# Editing a minibinder against a Bacillales arabinofuranosidase

Target, an arabinofuranosidase from Bacillales: MAWRSFQSFNFQDRFIRHQNFLGELTPIQENSNLDRMDATFNLEWVDESRNLVRFRSYNYPNSFLRHQDFRIKLHAENPADPLMQADSTFVIEPGLAYPYGWEFVSFRCTNPNLSNWYIRHANFHLYISSINPNDELGRKDATFRITNPAILWPR

Starting binder: DSDSDSDSDSDLIKELKKLAKKYGKASKKNYFNEDGSIKDIDDFLNALEVLFIHLRIIYRKGGKAFKKRLKKAIKELKKILRKLRRLRRRRRQ

The predicted pose of the binder on its target:
């Protein structure tokens, strides 16, 4: 699909990035090529008709964001491991903090046992959690703005 | 081709404003100045590509009649995207 970065809905100075192979939410120093690379992912269609996507790392191009033990991590593709393929695949949906804008999205788990679970930040770390529709803060924590990739931001 | 460039920008802004109303007025502030001009062409192209993501999501959830209407809108948006990408290439050269 295309290279993107993902800004937090409720912490707008922070973006999804990997750091030490973990999903994090941090400011991105514009003069740091490393920060900008860490915050850049290819948002790829796994199945466009079912809105299934994966997050390929820019600087670890064989690695994808995945959940494991409810933590978002960055792990290398393993063709012999269908669990890794499943755990790195998310349903892209309109942002749960609706109706704030069309550029906002949420990413839902595909496992039927995790049917209302989403990528969200907590204490600036990325997890998957069940999101209660009546929990406004939880909906905001699970909402991200798709932006131009950090590696291409003006300096 | 040159005669259509200024018309293309105005028509494109109108079409994107229509689509932006569906998802909220806050997005208008992100992409347009108060005079209606585009704040940043690269941000605008990113916003348009994200709109394709949302239209696909809405398309999947809608019924047959709704899908038919959205398919027509998606086709028009693809034409707008091609024009904007050509405009950006010219400005970079």
């Amino acid at each position: 699909m295309a290279w993107r970065s993902f800004q937090s809905f409720n912490f707008q100075d922070r973006f999804i990035r990997h750091q030490n192979f973990l999903g994090e939410l941090t400011p991105i120093q514009e003069n740091s090529n490393l920060d900008r690379m860490d915050a850049t992912f290819n948002l790829e269609w796994v199945d466009e008709s079912r809105n299934l996507v994966r997050f390929r790392s820019y600087n670890y191009p064989n690695s994808f964001l995945r959940h494991q033990d409810f933590r978002i991590k960055l792990h290398a593709e393993n063709p012999a491991d269908p669990l890794m393929q499943a755990d790195s695949t998310f349903v892209i949906e309109p942002g749960l903090a609706y109706p704030y804008g069309w550029e906002f999205v949420s990413f839902r788990c595909t496992n039927p046992n995790l049917s209302n679970w989403y990528i969200r930040h907590a204490n600036f770390h990325l997890y998957i959690s069940s999101i209660n529709p009546n929990d406004e803060l939880g909906r905001k924590d699970a909402t991200f703005r798709i932006t131009n990739p950090a590696i291409l931001w003006p300096r | 081709d040159s005669d259509s460039d200024s018309d293309s920008d105005s028509d494109l802004i109108k079409e994107l404003k229509k689509l932006a109303k569906k998802y909220g007025k806050a997005s208008k502030k992100n992409y347009f100045n108060e005079d209606g001009s585009i704040k940043d062409i690269d941000d605008f192209l990113n916003a348009l590509e994200v709109l394709f993501i949302h239209l696909r999501i809405i398309y999947r959830k809608g019924g047959k009649a709704f899908k038919k209407r959205l398919k027509k809108a998606i086709k028009e948006l693809k034409k707008i995207l091609r024009k904007l990408r050509r405009l950006r290439r010219r400005r970079r050269q």

All structures and outcomes described here are computed predictions, not laboratory measurements.

## V50F/I57M

The mutant V50F/I57M, in the binder's third helix, is predicted to diminish binding. Neither it nor the starting design has a reliable placement on the target, so contacts cannot explain the difference. The start remains the running best.

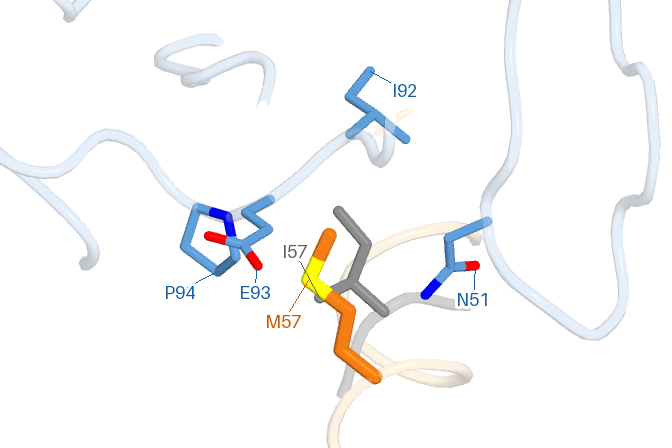
Binder edit I57M near target N51, I92, E93 and P94, with the old side chain gray, the new one orange and target residues blue. These views use one predicted model apiece and draw its polar contacts as dashes; the text goes by what most predictions agree on, which may be fewer bonds.

## N30K/F44L

N30K/F44L is predicted to boost binding and becomes the running best. The binder now takes a defined position, though the edited residues do not show why: K30, in helix 2, lies near the like charge of target R145, and L44 makes no lasting target contact.

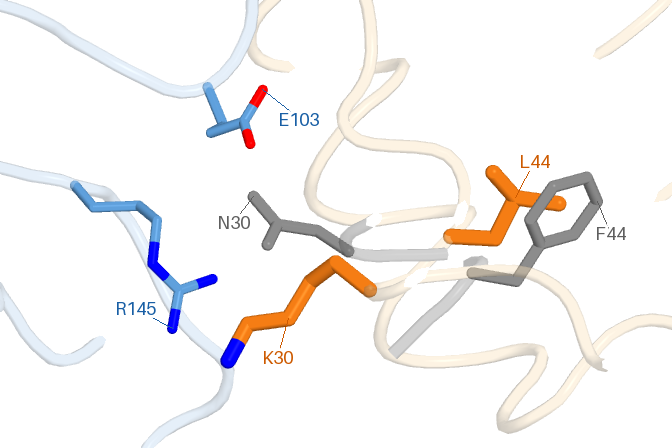
Binder edits N30K/F44L, with target E103 and R145.

## K25V/D43M/N46Y/H54V

With K25V/D43M/N46Y/H54V, predicted binding diminishes sharply. In the running best, binder D43 hydrogen-bonds to target N148, binder N46 to target R4 and the I146 backbone, and binder H54 rests against target P94 and W102. The mutant cannot be placed reliably and is dropped. Losing those interactions is a plausible cause, but no edit is isolated.

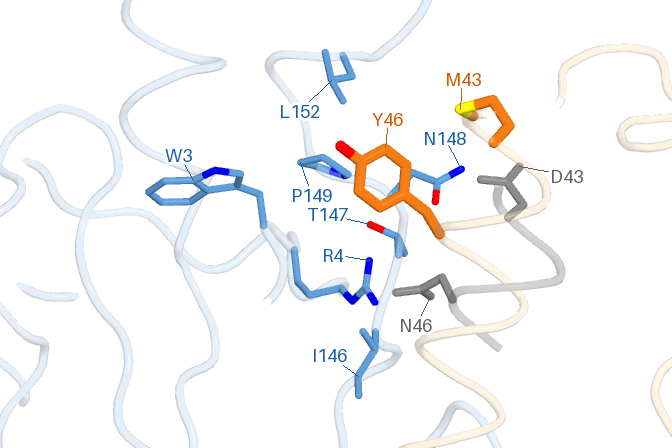
Binder edits N46Y/D43M near target R4, I146, T147 and N148.

## H54Y/I57Y

The pair H54Y/I57Y is predicted to diminish binding and is not kept. Binder H54 and I57 both lie against target P94, with I57 also reaching target N51, I92 and E93. With tyrosines in their place the binding position becomes uncertain, and neither edit can be blamed alone.

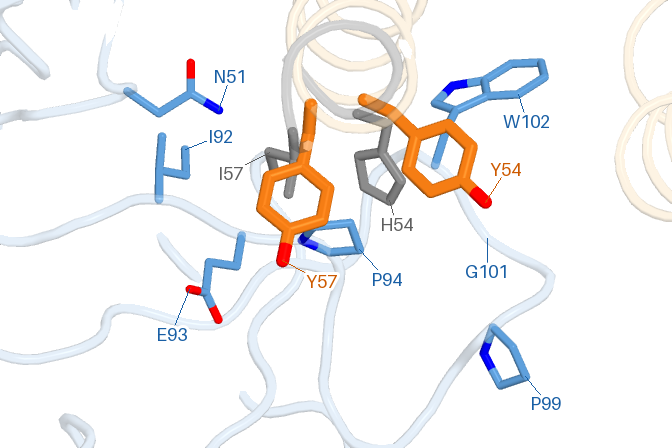
Binder edits I57Y/H54Y near target N51, I92, E93, P94 and W102.

## K30V/N46S/L51I/H54E

K30V/N46S/L51I/H54E greatly diminishes predicted binding, so the running best stands. No dependable complex emerges. Serine may be too short for the hydrogen bonds of binder N46, while glutamate at 54 would bring a charge against the rings of target P94 and W102. Binder L51, another partner of W102, also changes shape.

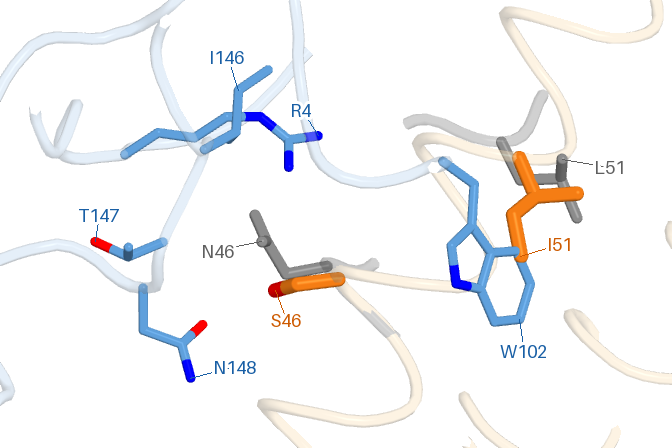
Binder edits N46S/L51I, overlaid on the earlier pose, with target R4, W102, I146, T147 and N148.

## S27I/N46I/I57Y

Together, S27I/N46I/I57Y are predicted to boost binding, and all are carried forward. Binder position 46 gives up its hydrogen bonds, and the isoleucine fits against target R4, I146, T147 and N148, suggesting that close packing can serve even among polar neighbors. Binder Y57 keeps target E93 and P94 but leaves N51 and I92, while binder I27 has no persistent partner. Elsewhere, binder Y31 gains target W102 and binder R56 gains target S49. The credit cannot be divided among the edits.

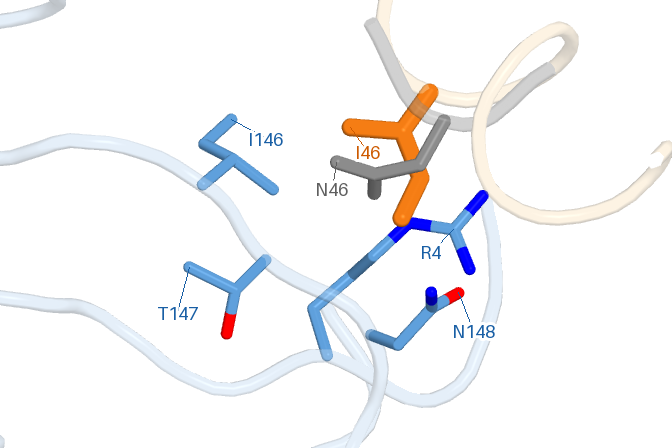
Binder edit N46I beside target R4, I146, T147 and N148.

## I46K/Y57F/R60F

For I46K/Y57F/R60F, the prediction is much diminished binding. The mutant has no settled position and is set aside. Lysine at 46 would put a positive charge near target R4, and phenylalanine cannot reproduce the hydrogen bond from binder R60 to the backbone of target R50. Either could contribute.

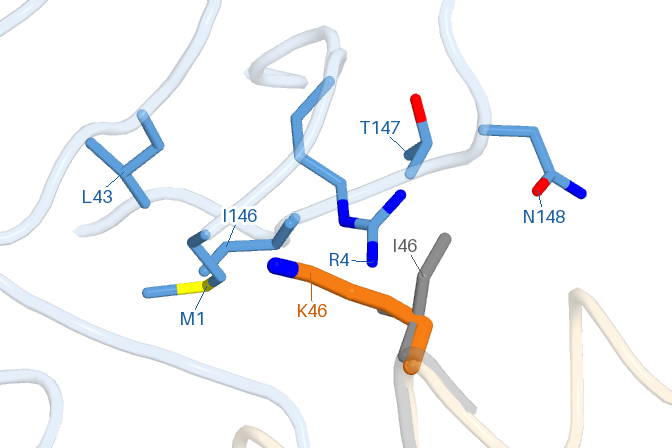
Binder edit I46K, overlaid on the earlier pose, with target R4, I146, T147 and N148.

## I53L/H54D/R56W

I53L/H54D/R56W is predicted to diminish binding severely and is discarded. Beforehand, binder I53 sits against target W45 and I92, binder H54 hydrogen-bonds to the backbone of target F104, and binder R56 forms a salt bridge with target E48. The mutant's placement is unclear, but tryptophan cannot supply that charge pair, and aspartate probably suits the rings around position 54 poorly.

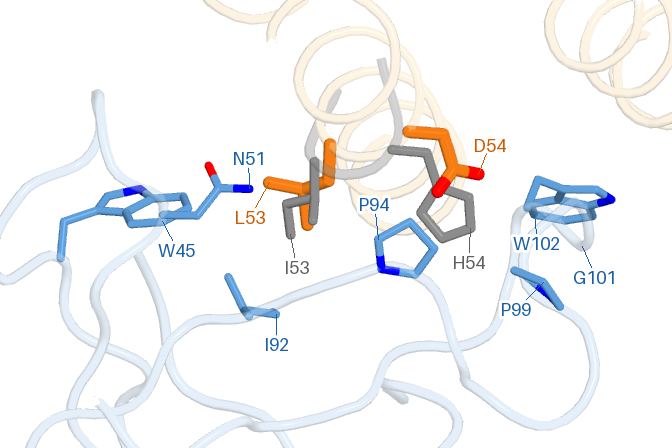
Binder edits H54D/I53L, overlaid on the earlier pose, with target W45, I92, P94 and W102.

## A26P/A47E/H54Y

A26P/A47E/H54Y leaves predicted binding about the same, and the running best is retained. Binder E47 touches target W102 as alanine does, and binder P26 has no regular contact. Binder Y54 only grazes target P94, lacking histidine's contacts with W102 and the F104 backbone. New contacts elsewhere, including binder K25 against target W102, may compensate.

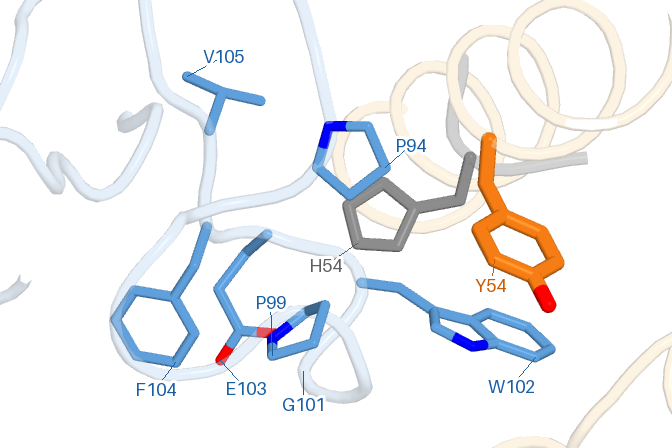
Binder edit H54Y near target P94, W102 and F104.

## K22M/I46L/I53H/R56Q

Under K22M/I46L/I53H/R56Q, binding is predicted to diminish steeply, and the edits are dropped. Without a trustworthy complex, the causes are conjectural. Leucine branches differently from binder I46, histidine brings polarity to target W45 and I92, and glutamine removes the charge that pairs with target E48.

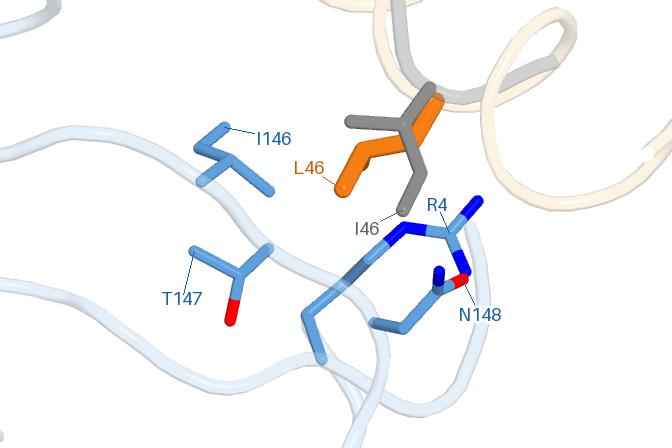
Binder edit I46L, overlaid on the earlier pose, with target R4, I146, T147 and N148.

## K30S/I46Y/H54N

The mutant K30S/I46Y/H54N is predicted to diminish binding greatly and is not adopted. It finds no clear position on the target. Binder K30 and H54 both lean on target W102, which shorter side chains may fail to reach, and tyrosine may be too bulky for the place binder I46 occupies.

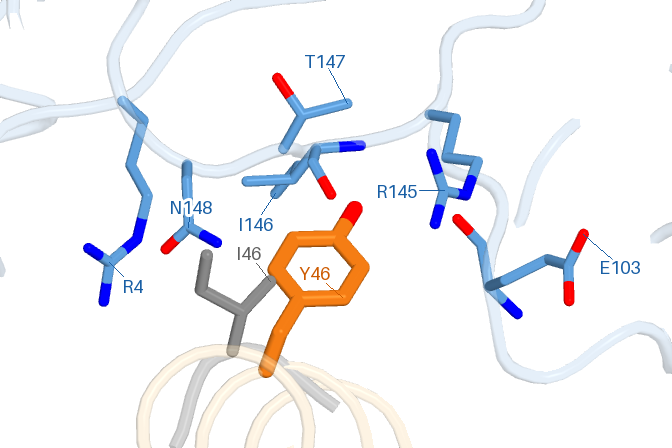
Binder edit I46Y, overlaid on the earlier pose, with target R4, R145, I146 and N148.

## V50A/H54Y/R69K

V50A/H54Y/R69K diminishes predicted binding, leaving the running best in place. Binder A50 keeps target W102 and E103 but no longer reaches I146, and binder Y54 retains only target P94. The salt bridge to target E48 shifts from binder R56 to K78, while position 69 has no stable contact in either form. Thinner packing at 50 and 54 may account for the loss.

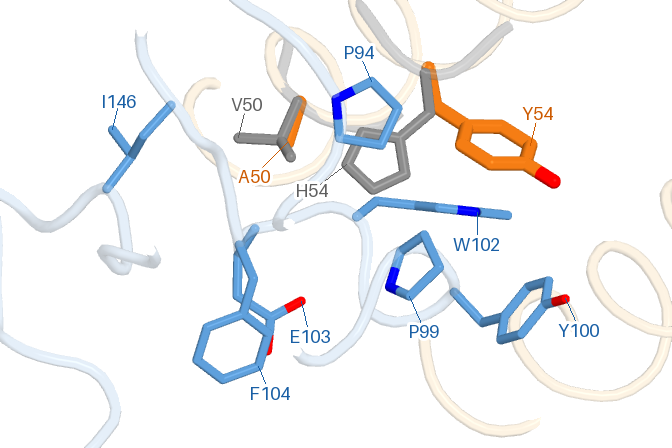
Binder edits H54Y/V50A near target P94, W102, E103 and I146.

## F52L

F52L is predicted to boost binding greatly and gives the new running best. The effect belongs to this one edit, yet contacts explain little of it: both side chains merely brush target E48, and the only gain is binder R56 against target N51. The smaller leucine may let helix 3 seat more comfortably.

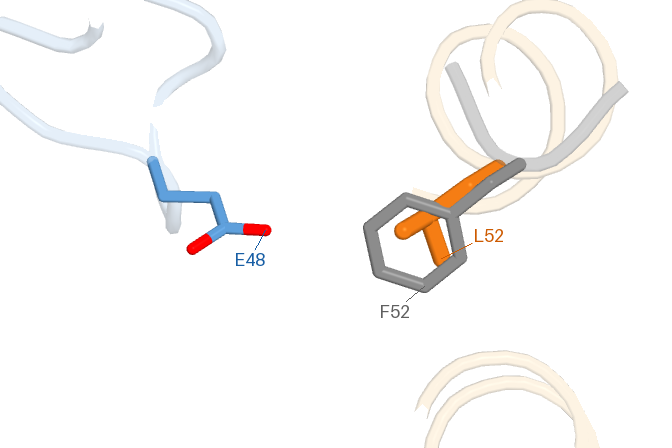
Binder edit F52L beside target E48.

## A26D/K29E/H54Y/R56N

With A26D/K29E/H54Y/R56N, predicted binding is boosted, and the whole set is carried forward. Where histidine touches target P94 and W102, binder Y54 adds target Y100 and hydrogen bonds to the backbone of G101, W102 and F104. Binder N56 gives up the salt bridge with target E48, keeps the bond to its backbone and hydrogen-bonds to target N51. Binder K78 now pairs with E48. Binder D26 skims target W102, and binder E29 has no steady partner.

Earlier mutants containing H54Y show no gain, so the tyrosine's fit against this target loop seems to depend on the surrounding binder residues.

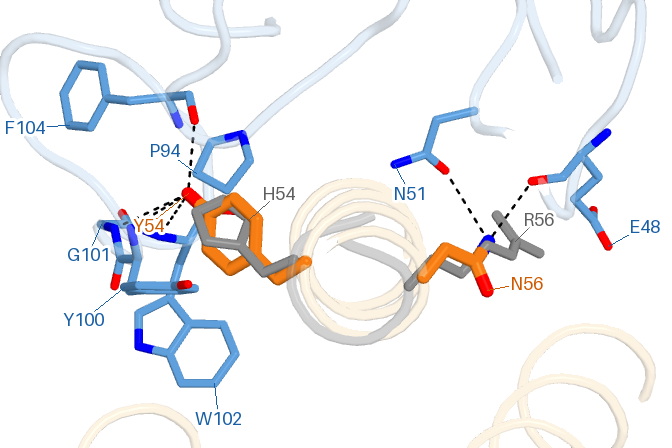
Binder edits H54Y/R56N with target E48, N51, P94, Y100, G101, W102 and F104.

## G24A/S37T

G24A/S37T makes no appreciable difference to predicted binding and is not retained. Both positions lie in binder loops without sustained target contact before or after, which fits the neutral result.

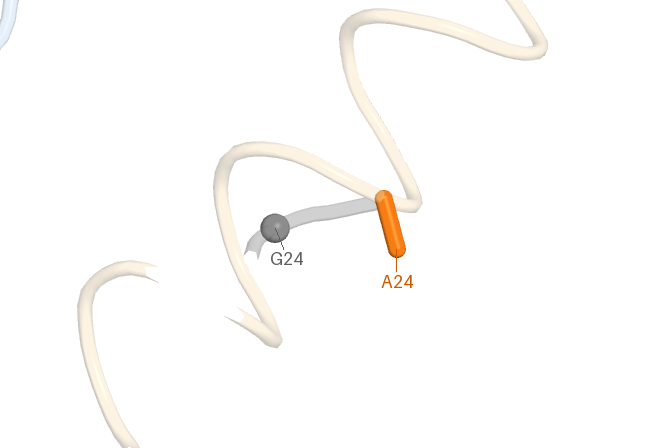
Binder edit G24A, with no target residue close enough to draw.

## L52F/Y54H/N56R/Y57I

L52F/Y54H/N56R/Y57I, which restores the starting residues at these positions, is predicted to diminish binding sharply and is dropped. Binder H54 holds only target P94, losing Y100, W102 and the backbone hydrogen bonds. Binder F52 lacks leucine's contact with target E48, while binder I57 still meets target E93 and P94. Binder R56 regains its salt bridge with E48, evidently too little to offset the other changes.

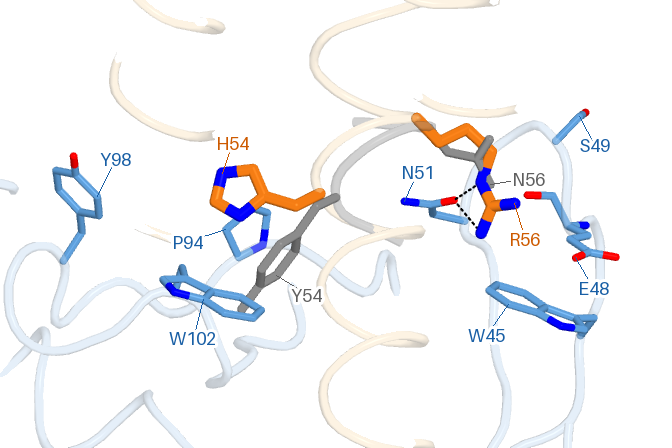
Binder edits Y54H/N56R near target E48, N51, P94 and W102.

## The resulting design and what the target favors

The best design overall carries A26D/S27I/K29E/N30K/F44L/N46I/F52L/H54Y/R56N/I57Y. It has a confidently modelled interface and is predicted to bind far better than the start.

Its sequence: DSDSDSDSDSDLIKELKKLAKKYGKDIKEKYFNEDGSIKDIDDLLIALEVLLIYLNYIYRKGGKAFKKRLKKAIKELKKILRKLRRLRRRRRQ

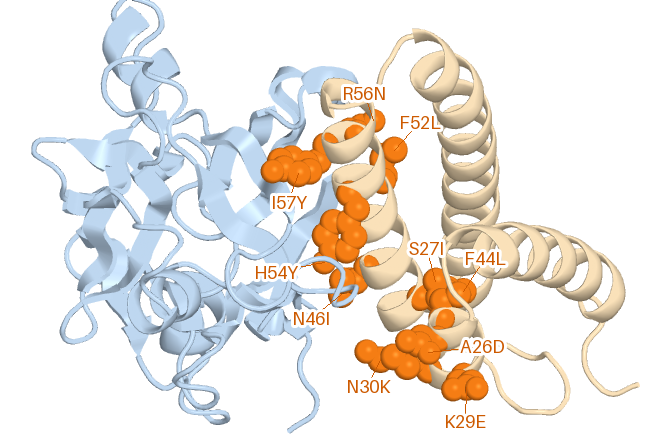
The whole final complex, with the target pale blue, the binder pale orange and side chains that differ from the start as orange spheres.

The predictions favor an interface carried by binder helix 3, with medium-sized aliphatic side chains doing much of the packing. Binder I46 meets target R4 and I146 to N148, binder V50 and L51 meet target W102, and binder I53 meets target W45 and I92. Leucine over phenylalanine at 52 is the only preference isolated by a single edit. Tyrosine at 57 covers target E93 and P94, and tyrosine at 54 engages the target's Y100 to F104 stretch in the design that also has L52 and N56.

Polar pairings complete the modelled interface, with binder K30, E49 and K78 forming salt bridges to target E103, R4 and E48, respectively, and binder D43 and N56 hydrogen-bonding to target N148 and N51.

The predictions disfavor mutants with acidic or smaller residues at binder position 54, with lysine, tyrosine, serine or even leucine at 46, with alanine or phenylalanine at 50, and with leucine or histidine at 53. Each of these appears only alongside other edits, so they are choices to be wary of rather than established causes.